# Exploring a nanobody's interface with a DUF1871 protein

The target is a DUF1871 domain-containing protein from Bacillota: MKYNKIEKIINDWDPINLFPYSPPDEYRTEIEKIYNSCDKVCDKEALGRLIYKVFVDEFGDDVFKFNVNKCVEIAGLILSEDTL

The starting binder is a nanobody: QVQLVESGGGLVQAGGSLRLSCAVSGRTYRANTYGWFRQAPGKEREFVATISGRRGDTLYADSVKGRFTISRDTAKNMVFLQMNSLKIEDTALYYCAVSKEPLYPLYMEPSQVDYWGQGTQVTVSS

Co-folded model of the target and the binder:
Amino acid sequence: MKYNKIEKIINDWDPINLFPYSPPDEYRTEIEKIYNSCDKVCDKEALGRLIYKVFVDEFGDDVFKFNVNKCVEIAGLILSEDTL
Amino acid sequence: QVQLVESGGGLVQAGGSLRLSCAVSGRTYRANTYGWFRQAPGKEREFVATISGRRGDTLYADSVKGRFTISRDTAKNMVFLQMNSLKIEDTALYYCAVSKEPLYPLYMEPSQVDYWGQGTQVTVSS
């Protein structure tokens, strides 16, 4: 699992609408948490729940408006072999 | 629910210093943005300073830059405003403010404030 792939997917998603005004590395903390967990998590559903928890713990669910199903979709992109 | 309680206001001579404190209680997140506003008699509430919870970056209104310092104690969940070289025009009711969102640019508008304190009075005399 490559850091740059996770970085591109999370930054393209921009779930908090931070860009373009924030620094380009503003999601670094969230990306690092996802990256550090990916070696232990090969299941799309489990990775999706992890992504959800990472963002809700940081921003709260009043600001992070996506549900677990969207996070599972993002996990699927991360785990896909044919991206980028 | 977040509640904000300001303290540290009072009467001070021009050129003096005060330190305002804001106790933040309730559920907060690292992504929150904290700020100070002030409202002088007969004027609109104006931005003074912000600090980012995520990055610790700060931004100041031009009128206070170099004289005021915003800071946080994350362990105690407190926000501070150190005010040095006070001027008569700094006389105002000072409000602690919290936005649920990280702000970029870091400038905070009143419409972006989710929680306000009740304010603490600062009076600067000659």
């Amino acid at each position: 699992m490559k850091y740059n792939k996770i970085e591109k997917i999370i930054n393209d998603w921009d779930p908090i609408n931070l860009f373009p005004y924030s620094p380009p590395d503003e999601y670094r903390t969230e990306i690092e948490k996802i990256y550090n967990s990916c070696d232990k998590v090969c299941d799309k559903e489990a990775l999706g729940r992890l992504i959800y928890k990472v963002f809700v713990d940081e921003f709260g669910d009043d600001v992070f408006k996506f549900n677990v199903n969207k996070c599972v979709e993002i996990a699927g992109l991360i785990l896909s072999e044919d991206t980028l | 629910q977040v509640q904000l309680v300001e303290s540290g206001g009072g009467l001070v001579q021009a050129g003096g210093s005060l330190r305002l404190s804001c106790a933040v209680s309730g559920r907060t997140y690292r992504a929150n943005t904290y700020g100070w506003f002030r409202q002088a008699p007969g004027k609109e509430r104006e931005f003074v300073a912000t600090i980012s919870g995520r990055r610790g970056d700060t931004l100041y209104a031009d009128s206070v830059k170099g004289r005021f310092t915003i800071s946080r104690d994350t362990a105690k969940n407190m926000v501070f405003l150190q005010m040095n070289s006070l001027k008569i025009e700094d006389t105002a009711l000072y409000y602690c403010a919290v936005s649920k969102e990280p702000l970029y640019p870091l400038y905070m508008e009143p419409s972006q404030v989710d929680y306000w304190g009740q304010g603490t009075q600062v009076t600067v005399s000659s």

The target site combines acidic residues (E26, E30 and E58 in helices, D62 in a loop) with nonpolar surface from helix residue F59 and loop residues L18, Y21, P23 and V63. The nanobody reaches it with all three binding loops, CDR1, CDR2 and CDR3. Numbering runs sequentially along each chain rather than following an antibody scheme.

Every structure and effect here comes from predicting and scoring the interface, not from measurement. Each mutant is built on and compared with the current lead, initially the starting nanobody.

## P102I

What happens when isoleucine replaces this CDR3 proline?

Result: P102I is predicted to weaken binding. Isoleucine keeps proline's contact with target F59 and adds L18, but binder Y104 loses L18 and binder E101 loses target V63. The branched side chain may displace its neighbours.

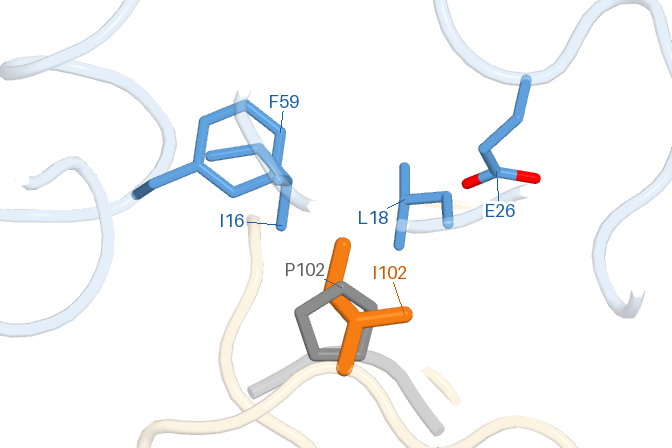
P102I is shown with the old side chain gray, the new one orange and target I16, L18, E26 and F59 blue. Each close-up shows one of several predicted models, with close polar atoms joined by dashes; the discussion ignores those that don't recur across predictions.

## R30Y and R54T

How does the nanobody fare with two arginines made neutral?

Result: Predicted binding weakens greatly with R30Y and R54T. Both arginines formed salt bridges with target E58, and R54 also paired with target E26 and E30. The mutant cannot be placed reliably. Lost charge pairing is a plausible cause, though neither replacement is isolated.

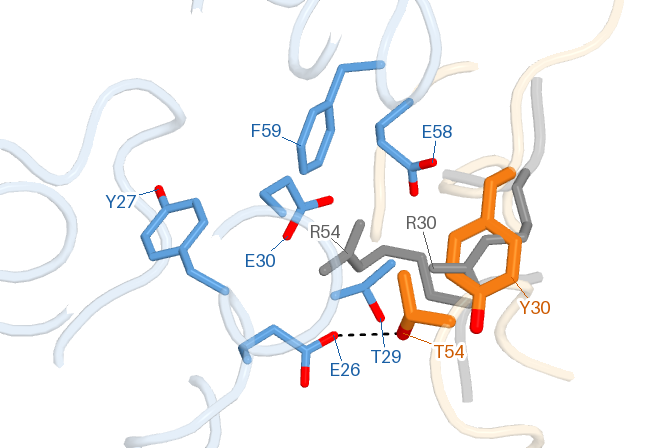
R30Y and R54T appear with target E26, E30, E58 and F59.

## K100R and P105K

What do arginine at 100 and lysine at 105 do in CDR3?

Result: Together, K100R and P105K are predicted to weaken binding sharply. Binder K100 paired with target D62, while binder P105 had no consistent partner. The new binding arrangement is too uncertain for contacts to explain the loss.

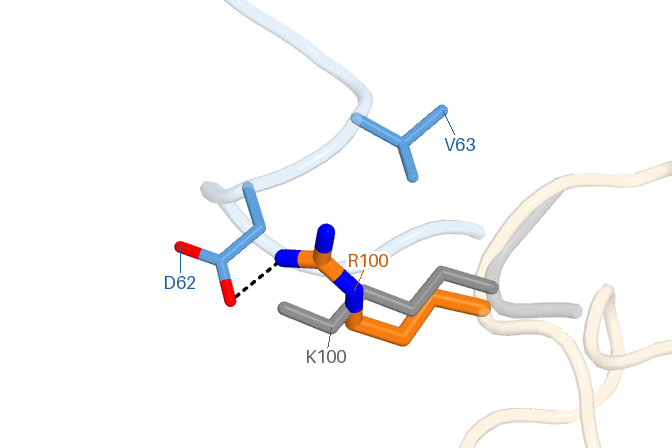
K100R is drawn beside target D62 and V63.

## K100R

What does the same arginine do alone?

Result: K100R leaves predicted binding about the same and is not kept. Arginine preserves the salt bridge with target D62 and rests against that residue. The previous loss therefore points to P105K, alone or in combination, perhaps because proline shapes the loop.

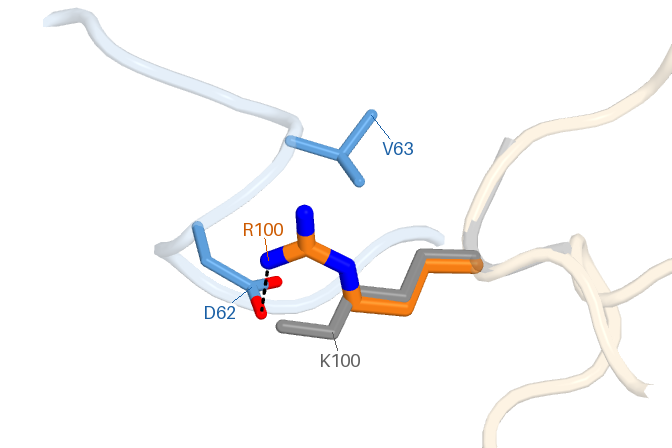
Target D62 and V63 accompany K100R.

## P102A and Y104R

What follows from alanine and arginine at these CDR3 positions?

Result: P102A with Y104R is expected to weaken binding. Alanine only grazes target F59 and L18. Arginine gains a salt bridge with target E26 but gives up tyrosine's packing across L18, Y21, S22 and P23. Binder R54 and E101 also lose some packing, so the new charge pair seems insufficient compensation.

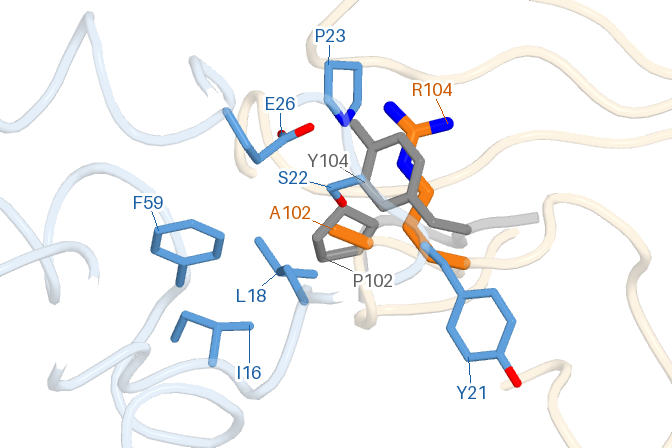
P102A and Y104R are shown with target L18, Y21, P23, E26 and F59.

## R55I

What if this CDR2 arginine becomes hydrophobic?

Result: R55I is predicted to weaken binding severely. Arginine's salt bridges with target D25 and E26 disappear, and isoleucine finds no lasting contact in return.

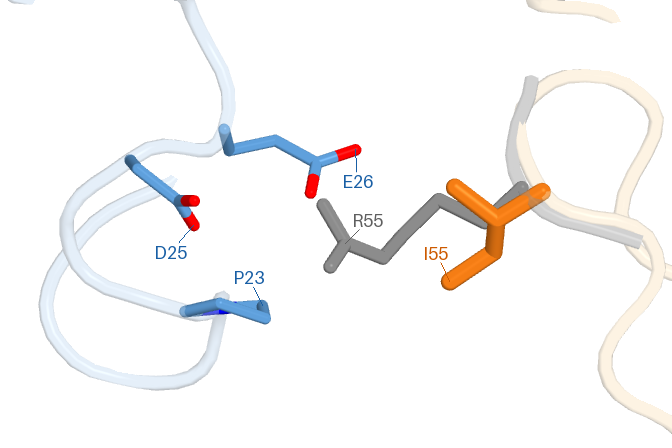
R55I appears with target P23, D25 and E26.

## R55N

How does a small polar residue fare in the same place?

Result: With R55N, predicted binding is essentially unchanged, and the current lead stays. Asparagine also forfeits both salt bridges without finding a partner, so their loss alone cannot explain R55I. This acidic edge may simply tolerate a polar side chain better than a branched, oily one.

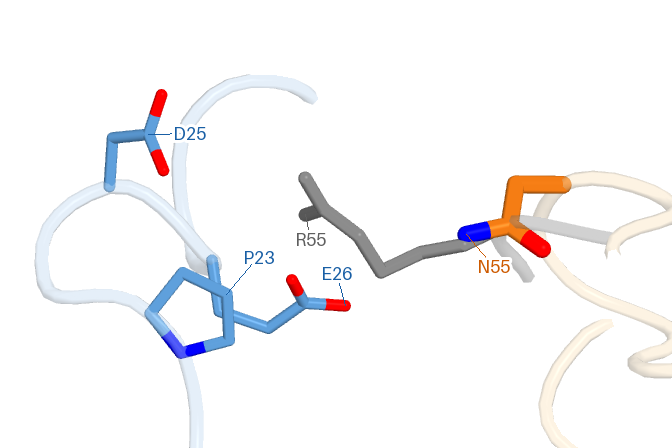
R55N is drawn with target P23, D25 and E26.

## K100Q

What is the effect of neutralizing this CDR3 lysine?

Result: K100Q weakens predicted binding. The salt bridge with target D62 becomes a hydrogen bond. Since arginine alone is tolerated here, positive charge appears to matter more than exact shape.

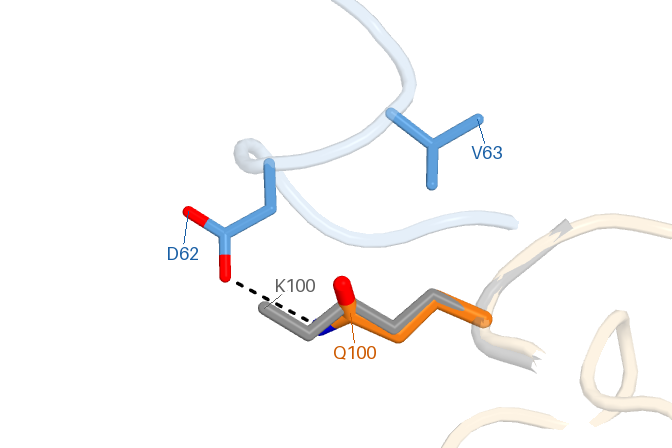
K100Q is shown beside target D62 and V63.

## Y104L

What happens when leucine takes the aromatic ring's place?

Result: Binding is predicted to weaken with Y104L. Leucine retains target L18, Y21 and S22 but misses P23 and E26, and binder E101 loses target V63. A broad ring probably covers this patch better.

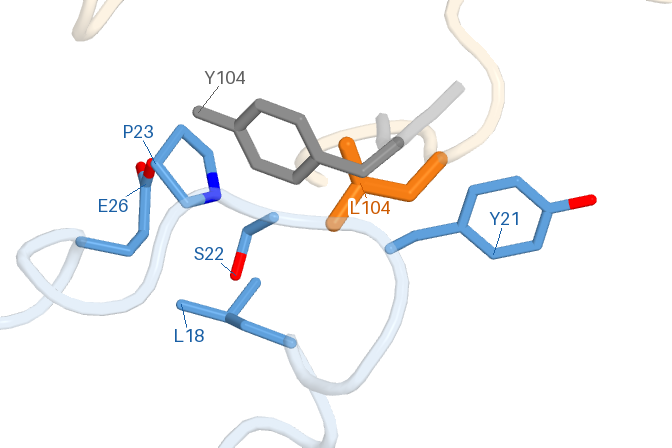
Y104L appears with target L18, Y21, S22, P23 and E26.

## E101Q

What comes of removing a negative charge from CDR3?

Result: E101Q makes little difference to predicted binding and is not carried forward. Both side chains lie against target V63, suggesting that this contact does not depend on the charge.

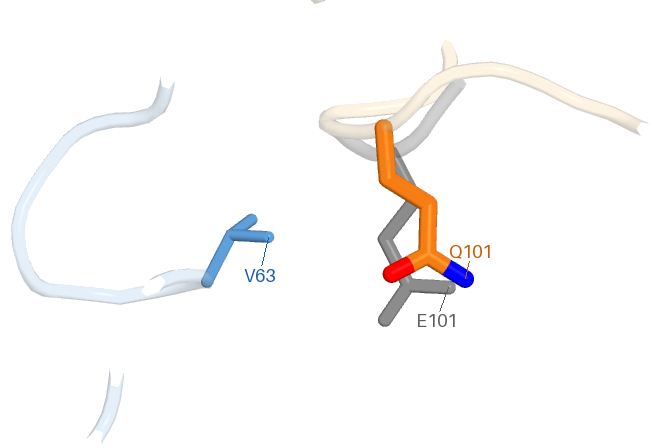
E101Q is drawn next to target V63.

## R54K and Y104N

How do lysine in CDR2 and asparagine in CDR3 perform together?

Result: R54K with Y104N is predicted to weaken binding greatly, leaving no dependable model of the complex. Lysine may not reproduce arginine's network with target E26, E30 and E58, and asparagine lacks the ring that covered target L18 and Y21. Either could contribute.

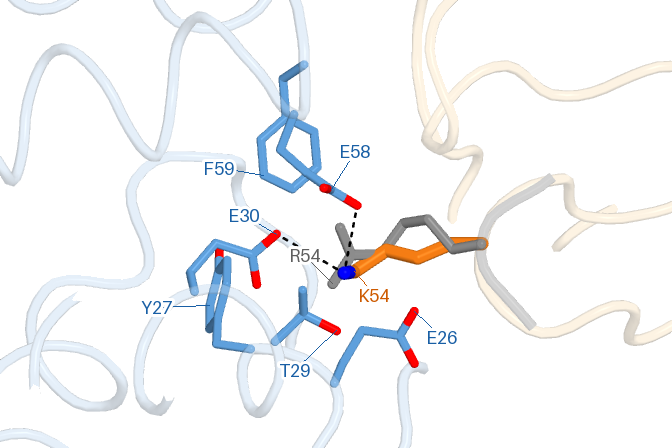
R54K is shown with target E26, E30, E58 and F59.

## P102S and Y104F

What if serine replaces the proline while the tyrosine loses its hydroxyl?

Result: Much weaker binding is predicted for P102S with Y104F. The proline rested on target F59, and the tyrosine hydrogen-bonded to target E26. The mutant's placement is uncertain, so contacts cannot apportion the loss.

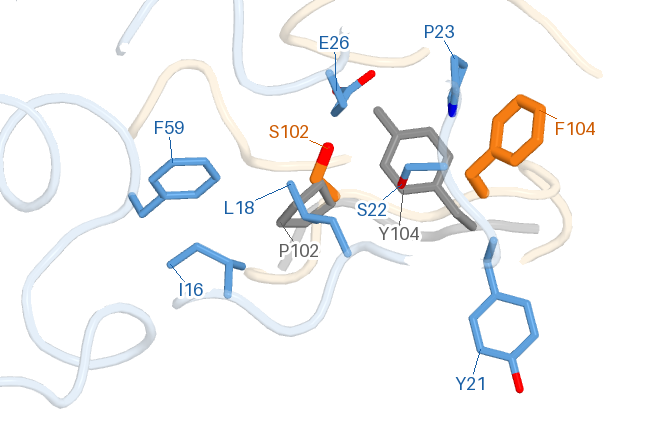
P102S and Y104F appear with target L18, Y21, E26 and F59.

## Y29N and A31Y

What happens when CDR1 loses one tyrosine and gains another?

Result: Y29N and A31Y together weaken predicted binding drastically. Binder Y29 lay across target E58, F59 and G60, while binder A31 touched target F59 and shared a backbone hydrogen bond with E58. No reliable arrangement emerges. Lost packing at 29 and crowding at 31 are both possible causes.

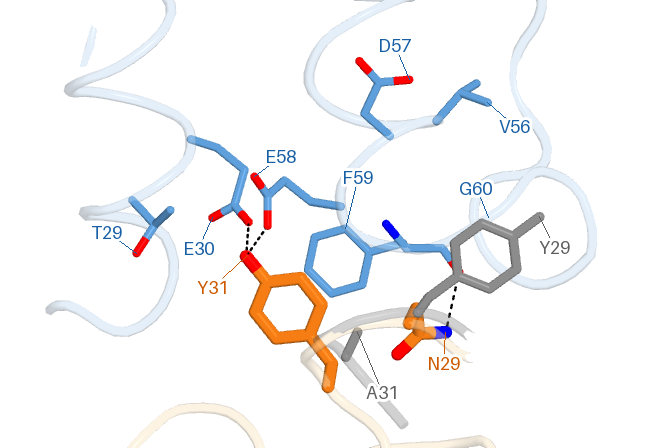
Y29N and A31Y are drawn with target E58, F59 and G60.

## Y104F

How does phenylalanine at 104 behave by itself?

Result: Y104F is predicted to strengthen binding, and this mutant becomes the current lead. The ring still covers target L18, Y21, S22, P23 and E26, although the hydrogen bond to E26 is gone. That bond may not have repaid the cost of stripping water from the hydroxyl. The earlier paired loss now points to P102S, alone or in combination.

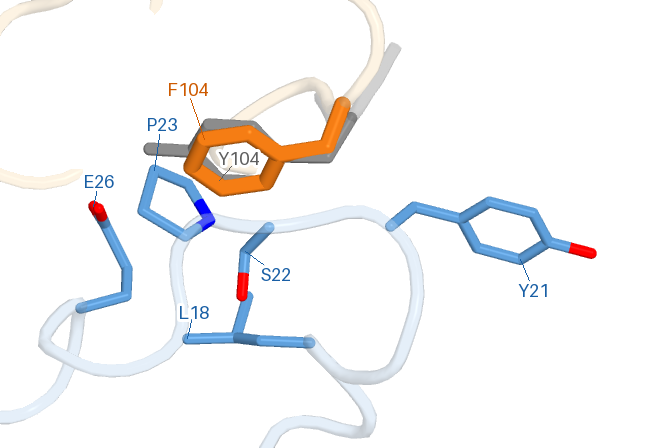
Y104F is shown with target L18, Y21, S22, P23 and E26.

## E101R

What does reversing the charge at 101 do?

Result: Predicted binding strengthens with E101R, which joins Y104F in the current lead. Arginine keeps the contact with target V63 and adds a hydrogen bond to the backbone of target I16. Meanwhile, binder R55 loses its salt bridge with target D25 and its packing against P23 and E26. Because glutamine changed little, arginine's reach or positive charge probably supplies the gain.

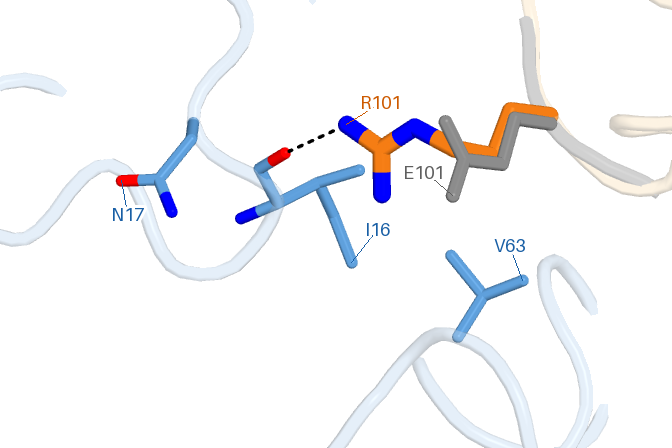
E101R appears with target I16, N17 and V63.

## F104P

What if proline stands in for the phenylalanine?

Result: F104P is expected to weaken binding. Like leucine, proline reaches target L18, Y21 and S22 but not P23 or E26. Binder R55 regains target P23 and D25, and binder P105 meets target Y21, but these apparently cannot make up for the aromatic ring.

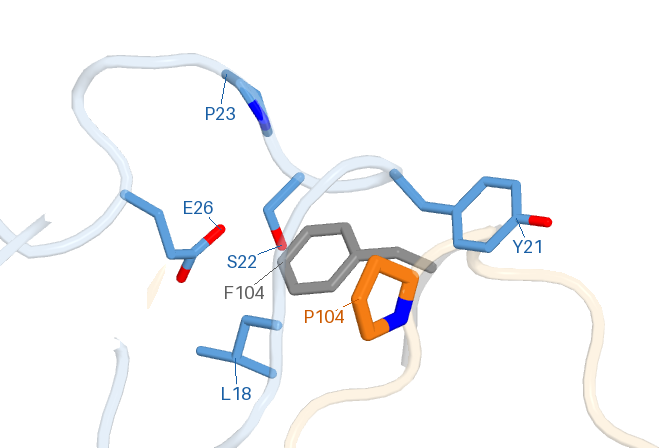
F104P is drawn with target L18, Y21, S22, P23 and E26.

## R55H and Y107R

What do histidine in CDR2 and arginine in CDR3 do together?

Result: R55H with Y107R is predicted to strengthen binding, and both enter the current lead. Whereas R55 only brushed target P23 and E26, histidine sits against E26 and hydrogen-bonds to it. Neither residue at 107 contacts the target consistently, though arginine could favor the acidic surface from a distance. The credit cannot be divided.

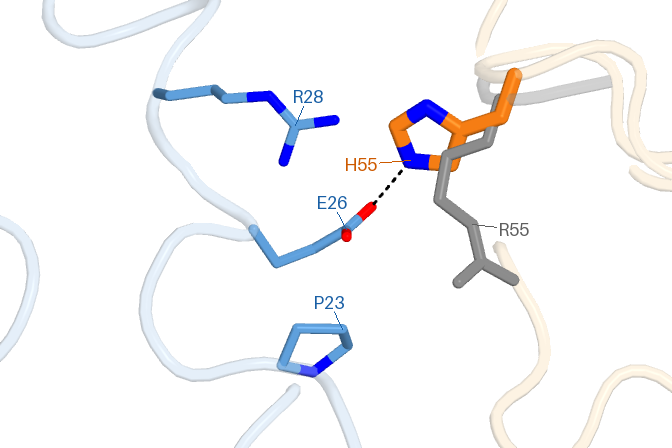
R55H is shown with target P23, E26 and R28.

## P102W

How does tryptophan fare at 102?

Result: P102W greatly weakens predicted binding. It trades target F59 for L18, S22 and E26, which binder F104 also contacts. Binder R101 loses its hydrogen bond to target I16, and binder Y29 and H55 lose packing with target E58 and E26, respectively. The bulk seems to disturb all three loops.

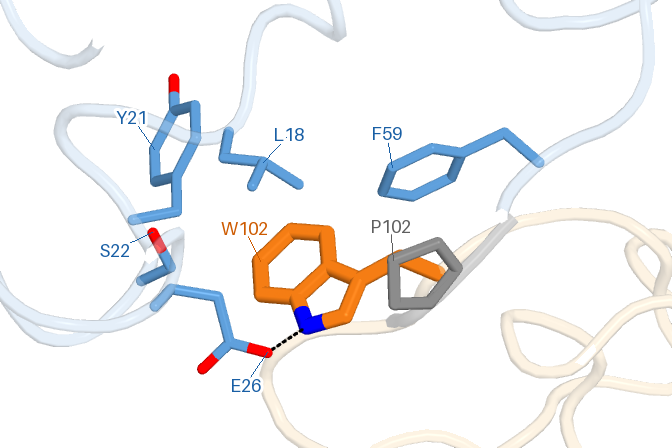
P102W appears with target L18, S22, E26 and F59.

## Y29H and R54Y

What follows from histidine in CDR1 and tyrosine in CDR2?

Result: Binding is predicted to weaken sharply with Y29H and R54Y, and the complex cannot be modelled with confidence. The replacements alter the ring that lay on target E58, F59 and G60 and remove the charge that paired with target E26, E30 and E58. Either change may be responsible.

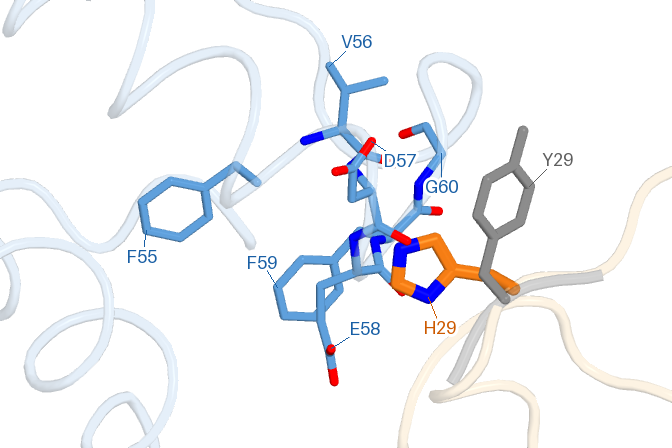
Y29H, laid onto the earlier design's pose, is shown with target E58, F59 and G60.

## The final design

The best design overall carries R55H, E101R, Y104F and Y107R: QVQLVESGGGLVQAGGSLRLSCAVSGRTYRANTYGWFRQAPGKEREFVATISGRHGDTLYADSVKGRFTISRDTAKNMVFLQMNSLKIEDTALYYCAVSKRPLFPLRMEPSQVDYWGQGTQVTVSS

It is predicted to bind far more strongly than the starting nanobody, and its interface is modelled with confidence.

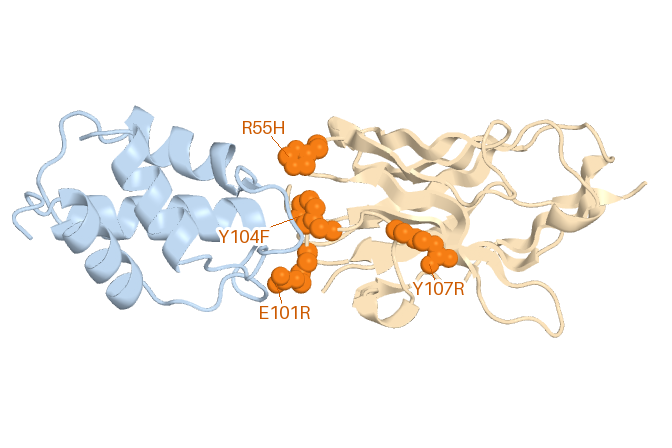
The final complex shows the target in pale blue, the binder in pale orange and side chains that differ from the start as orange spheres.

## What this target wants from a binder

On the nonpolar surface, the predictions favor phenylalanine at binder position 104, spanning target L18, Y21, S22, P23 and E26, and a compact proline at 102 against target F59. They also favor a positive charge at 100 for target D62, and arginine at 101 to reach the backbone of target I16. Position 55 suits a polar residue, with histidine favored in the company of binder R107.

Binder R54 sits among the target's glutamates, while binder Y29, R30 and A31 engage the helix end around target E58 and F59. Keeping them looks prudent, although they were replaced only in pairs.

The predictions argue against isoleucine at 55, a neutral residue at 100, a nonaromatic residue at 104, and replacing the proline at 102 or, less certainly, at 105.